# Reading a minibinder's interface with a DC-UbP/UBTD2 domain

A serine near the end of a target helix lies where both contacting helices of the starting binder meet the surface. Around it are small and hydrophobic side chains, with acidic residues along one edge. The target is a DC-UbP/UBTD2 N-terminal domain-containing protein from Euphyllophyta, and its partner is a 76-residue minibinder.

Target sequence: MGCAGSTQSQAEGPVKKIRKPKPWKHTQPISKAELVKMREEFWDTAPHYGGTKEIWDALRAAAEADISLAQTIVDSAGVIVQNNDLTTCYDERGAKYDLPKYVLSEPTNLVEES

Starting binder sequence: SAVELRIISILIRIAKRNIRELAGAETRREFERYDHNLREFFEYLEGFDVPEESMRIVERLRRRREELVREYRASQ

All structures and outcomes here are computed rather than measured, so real binding may differ. Each design makes one substitution in the running best, initially the starting binder, and is compared with it.

## Design 1: I14W

Binder Ile14, on helix 1, rests against target Ser76 and Ala77. In the prediction, I14W appears to impair binding. The variant cannot be placed reliably, so its contacts are unknown, but tryptophan's double ring may be too large for such a close approach.

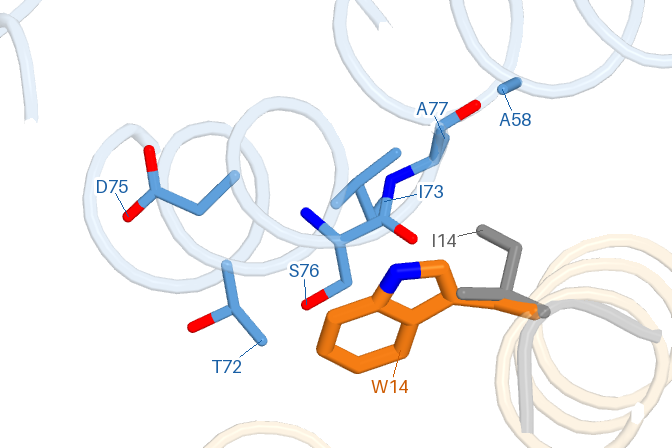
I14W laid onto the earlier pose, with the old side chain gray, the new one orange and target residues, including Ile73, Ser76 and Ala77, blue. These views use one predicted model apiece and draw its polar contacts as dashes; the description keeps to bonds found in a majority of the models.

## Design 2: N37S

Binder Asn37 meets target Ser76 from helix 2. The predicted binding outlook for N37S is likely negative. No dependable arrangement of the complex emerges. Serine is polar like asparagine but shorter, and it may fail to span the gap.

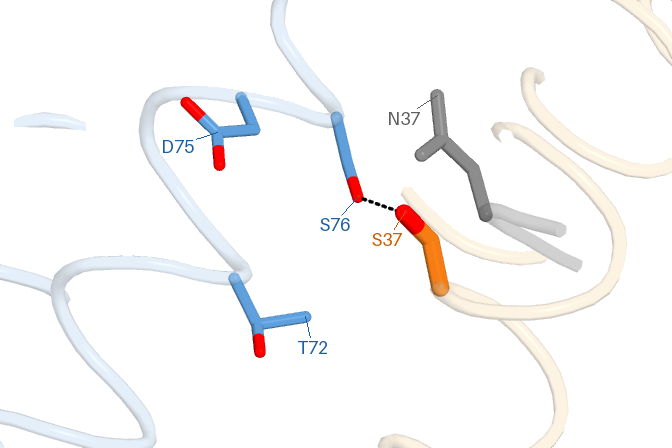
N37S beside target Thr72, Asp75 and Ser76.

## Design 3: R6Y

On helix 1, binder Arg6 forms a salt bridge with target Glu64 while lying near the like charge of target Arg60. The R6Y variant is predicted to bind worse, and its placement is uncertain. Tyrosine removes both the attraction and the repulsion, perhaps without packing well enough to repay the lost bridge.

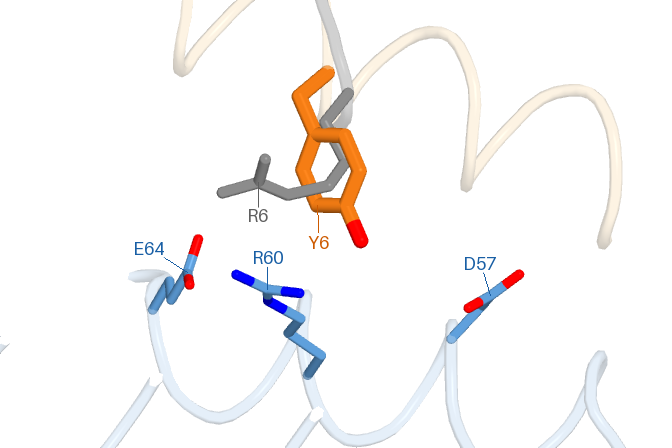
R6Y near target Asp57, Arg60 and Glu64.

## Design 4: Y44W

Binder Tyr44, on helix 2, hydrogen-bonds to the side chain and backbone of target Ser68 and lies against Leu69 and Thr72. With Y44W, the complex is expected to form about as readily. Tryptophan covers the same target residues and hydrogen-bonds to Thr72, so one polar aromatic seems able to replace another. The running best keeps tyrosine.

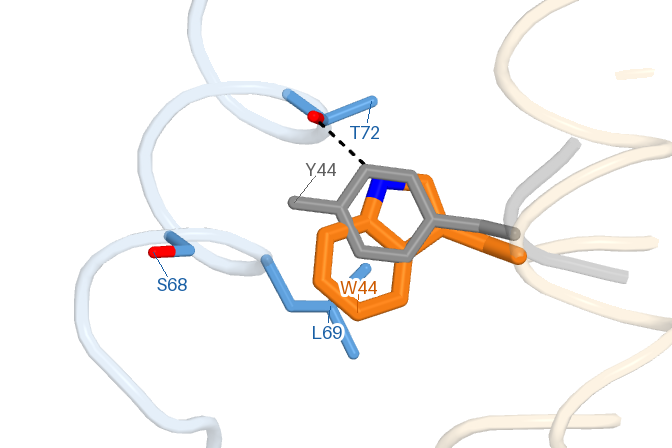
Y44W with target Ser68, Leu69 and Thr72.

## Design 5: R6W

This substitution again replaces binder Arg6, the salt-bridge partner of target Glu64. Modelling R6W suggests roughly unchanged binding. Tryptophan settles against target Arg60 and Ala61, and its broad ring may compensate for the bridge where the smaller tyrosine cannot. Arg6 stays in the running best.

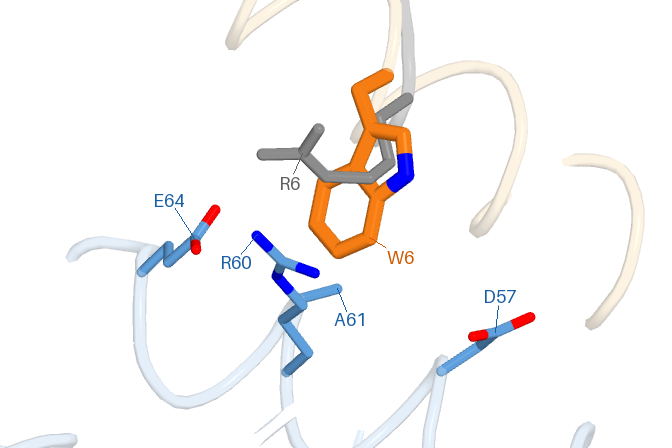
R6W alongside target Arg60, Ala61 and Glu64.

## Design 6: R17V

Binder Arg17 extends from helix 1 to pair with target Glu92. Adding R17V is expected to make binding weaker. There is no trustworthy structure to inspect, but short, uncharged valine cannot form a salt bridge, which plausibly accounts for the loss.

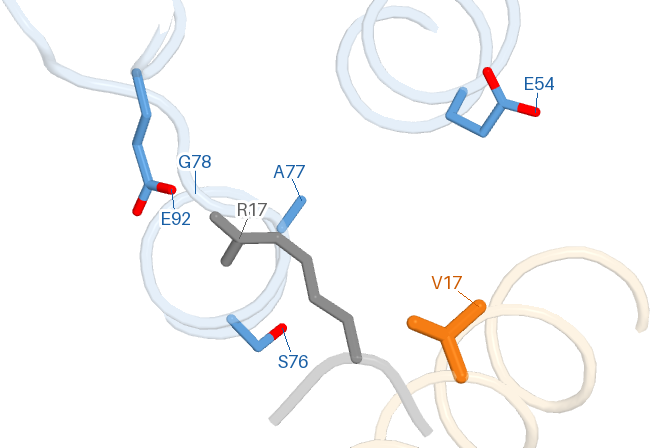
R17V near target Glu54, Ala77 and Glu92.

## Design 7: V3E

Binder Val3, early in helix 1, only grazes target Glu64. V3E appears to impair predicted binding. The binder's position is left unresolved, though repulsion between neighboring glutamates is a reasonable explanation. Charges can act on each other even where side chains hardly meet.

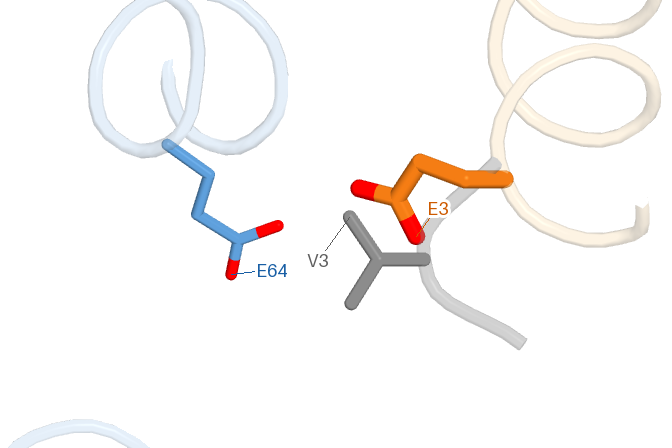
V3E beside target Glu64.

## Design 8: Y44M

Methionine now replaces binder Tyr44, which bonds to target Ser68 and covers Leu69 and Thr72. The computed binding outlook for Y44M is likely negative, with no convincing placement on the target. Methionine is hydrophobic, but it lacks the flat ring and hydrogen-bond donor shared by tyrosine and tryptophan, and either could matter.

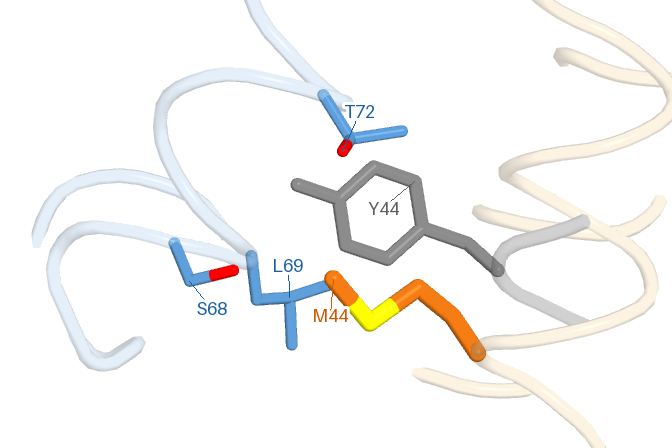
Y44M facing target Ser68, Leu69 and Thr72.

## Design 9: H36P

Binder His36, within helix 2, touches Gln10 near the target's N-terminus. The H36P variant is predicted to bind worse, and its bound geometry is unclear. Proline has no backbone amide hydrogen and tends to disrupt helices, so the cost may come from distorting the binder as well as losing the contact.

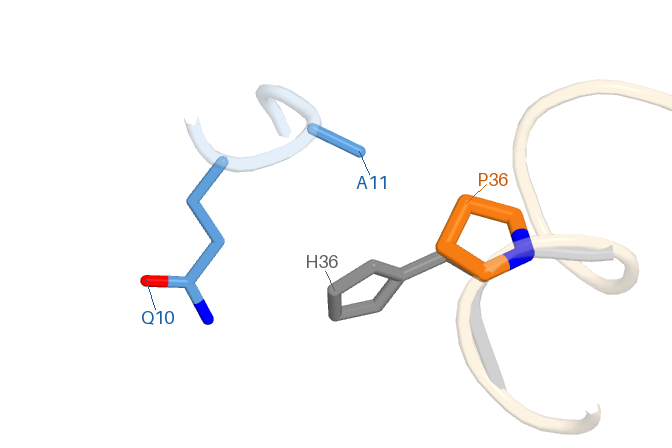
H36P laid onto the earlier pose, near target Gln10 and Ala11.

## Design 10: E40L

Binder Glu40, on helix 2, makes only glancing contact with target Thr72. With E40L, the complex is expected to form far more readily. Leucine packs against Thr72, probably suiting its methyl group better than a carboxylate that is costly to remove from water.

Elsewhere, binder Val3 and Ile7 gain packing against target Glu64, and binder Arg6 against target Arg60, while binder Ile14 loses target Ala77. E40L is carried forward in the new running best.

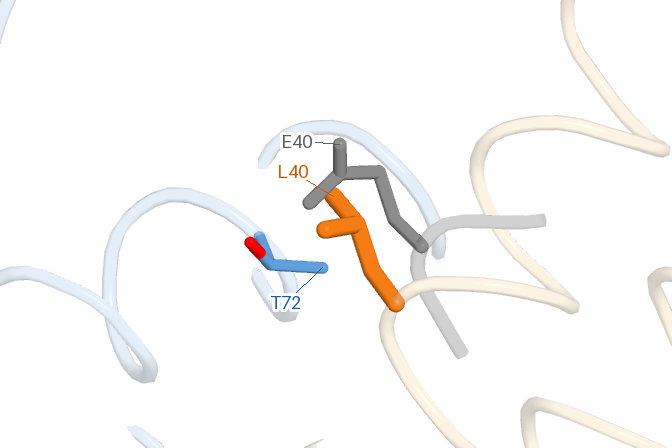
E40L next to target Thr72.

## Design 11: R33E

In this running best, binder Arg33 on helix 2 hydrogen-bonds to the backbone of target Asp75. Modelling R33E suggests much poorer binding and yields no reliable complex. Glutamate cannot donate that bond and would bring negative charge toward an aspartate, so both effects may contribute.

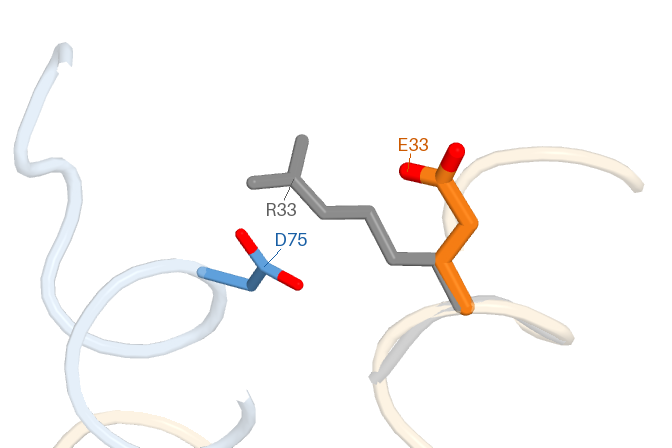
R33E laid onto the earlier pose, beside target Asp75.

## Design 12: Y44S

Serine takes the place of binder Tyr44 opposite target Ser68, Leu69 and Thr72. Adding Y44S is predicted to make binding weaker. Serine merely brushes Leu69 and Thr72, and the Ser68 bonds disappear, presumably because its hydroxyl cannot reach. Binder Arg17 gains a hydrogen bond to the backbone of target Ala77, while binder Val3 loses its packing against target Glu64.

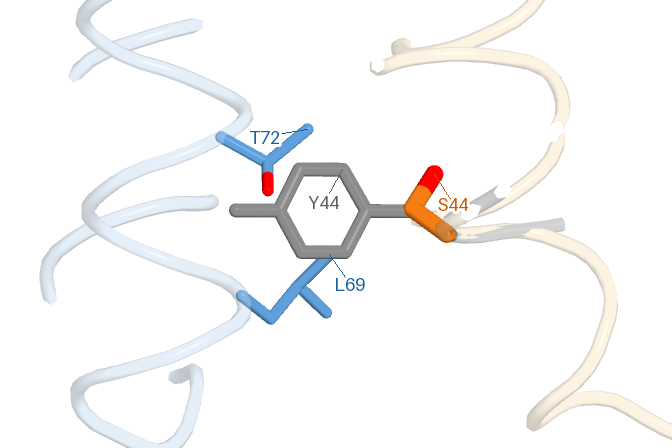
Y44S near target Leu69 and Thr72, with the old binder laid onto the new pose.

## Design 13: Y44F

Phenylalanine keeps the ring of binder Tyr44 and omits the hydroxyl that bonds to target Ser68. In the prediction, Y44F appears to impair binding severely. The ring retains only target Thr72, and the binder shifts, with its Ile7 moving from target Glu64 to Leu69 and Ile73. Together with the other variants at position 44, this suggests that a hydrogen bond from a long aromatic side chain helps hold the binder in register.

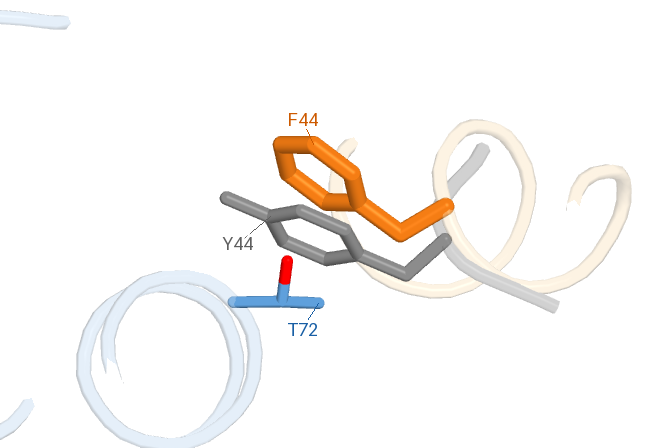
Y44F by target Thr72, with the old binder laid onto the new pose.

## Design 14: I14L

With E40L in place, binder Ile14 contacts target Ile73 and Ser76. The predicted binding outlook for I14L is strongly positive. Leucine lies against target Ser76 and Ala77. Nearby, binder Ile10 gains target Ala58 and Ile73, binder Ile7 trades target Glu64 for Ala61, and binder Leu11 loses target Ile73.

Leucine matches isoleucine in size but branches farther from the backbone, which may seat the helix better without tryptophan's bulk. I14L joins E40L in the running best.

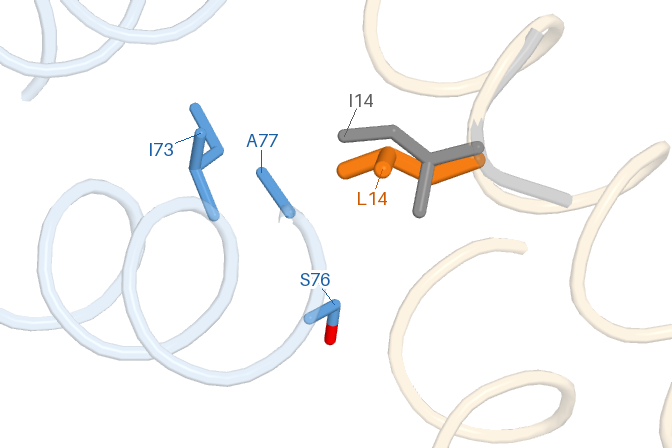
I14L with target Ile73, Ser76 and Ala77, the old binder laid onto the new pose.

## Design 15: I7M

Binder Ile7, on helix 1, now sits against target Ala61 and Ala65. The I7M variant is predicted to bind far worse. Methionine keeps both alanines and adds target Glu64 and Leu69, but binder Ile10 loses target Ile73 and binder Phe48 loses target Leu69. The longer side chain may displace its neighbors, so touching more of the target need not mean fitting better.

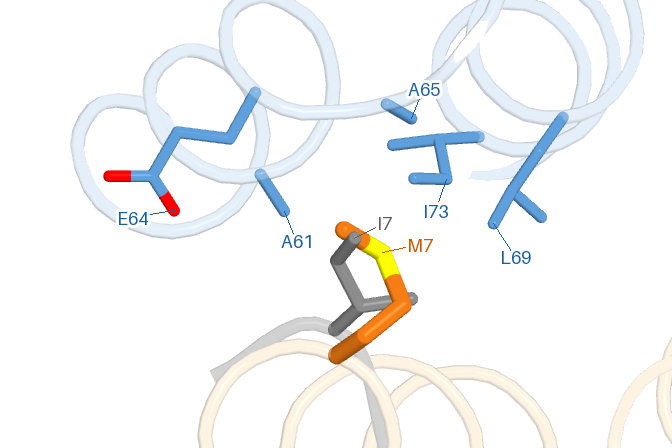
I7M among target Ala61, Glu64, Ala65 and Leu69.

## Design 16: L14D

Aspartate replaces binder Leu14 over target Ser76 and Ala77. With L14D, the complex is expected to form far less readily. Aspartate scarcely reaches Ser76, and binder Ile7 and Ile10 lose target Ala61 and Ile73, respectively. The likely problem is exchanging hydrophobic packing for a charge with no partner.

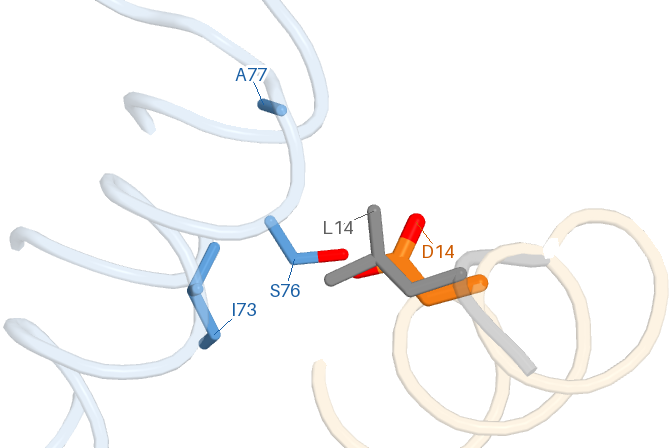
L14D opposite target Ile73, Ser76 and Ala77.

## Design 17: F41L

Binder Phe41, on helix 2, leans on target Thr72 and Ser76. Modelling F41L suggests better binding, and it is carried forward. Leucine keeps the same partners, so the local contacts do not explain the gain.

The smaller side chain may let helix 1 settle differently. Binder Leu11 regains target Ile73, and binder Arg17 packs against target Ala77 and hydrogen-bonds to its backbone, although binder Ile7 and Ile10 give up some packing.

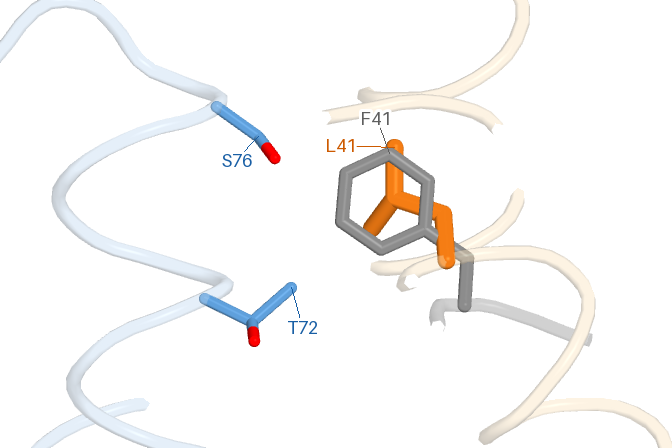
F41L against target Thr72 and Ser76.

## The best design: I14L, E40L and F41L

The best design overall combines these three substitutions and is predicted to bind far better than the starting binder, with a confidently modelled interface.

Final binder sequence: SAVELRIISILIRLAKRNIRELAGAETRREFERYDHNLRLLFEYLEGFDVPEESMRIVERLRRRREELVREYRASQ

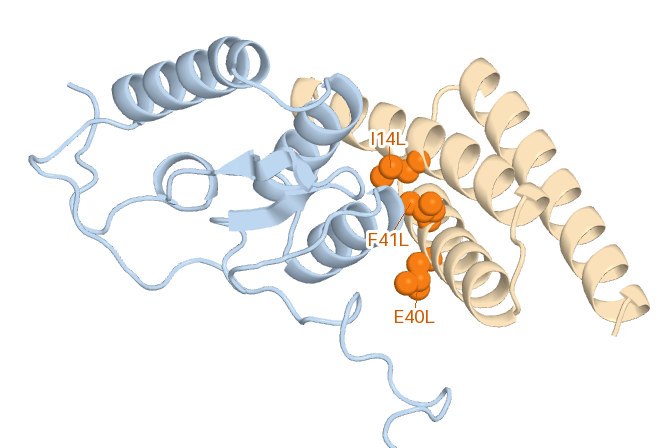
The whole final complex, with the target pale blue, the binder pale orange and the I14L, E40L and F41L side chains as orange spheres.

## What this target wants from a binder

The predictions favor a core of medium-sized aliphatic side chains. Binder Ile7, Ile10, Leu11 and Leu14 cover target Ala61, Ala65, Leu69, Ile73, Ser76 and Ala77, while binder Leu41 meets target Thr72 and Ser76. Leucine is also favored over glutamate at binder position 40, although it is not among the main contacts in the final complex.

Around that core, they favor polar groups with enough reach. Binder Tyr44 hydrogen-bonds to target Ser68, with tryptophan the only comparable replacement tried, and binder Asn18 and Asn37 engage target Ser76. Arginines match the acidic edge: in the final complex, binder Arg6 pairs with target Glu64, Arg13 with target Asp57, Arg17 with target Glu54 and Glu92, and Arg33 with target Glu92.

On the binder, the predictions disfavor acidic residues at positions 3, 14 and 33, tryptophan at 14, methionine at 7, tyrosine at 6 and proline at 36. They also argue against shortening Arg17 or Asn37, or leaving position 44 without an aromatic side chain that can form a hydrogen bond.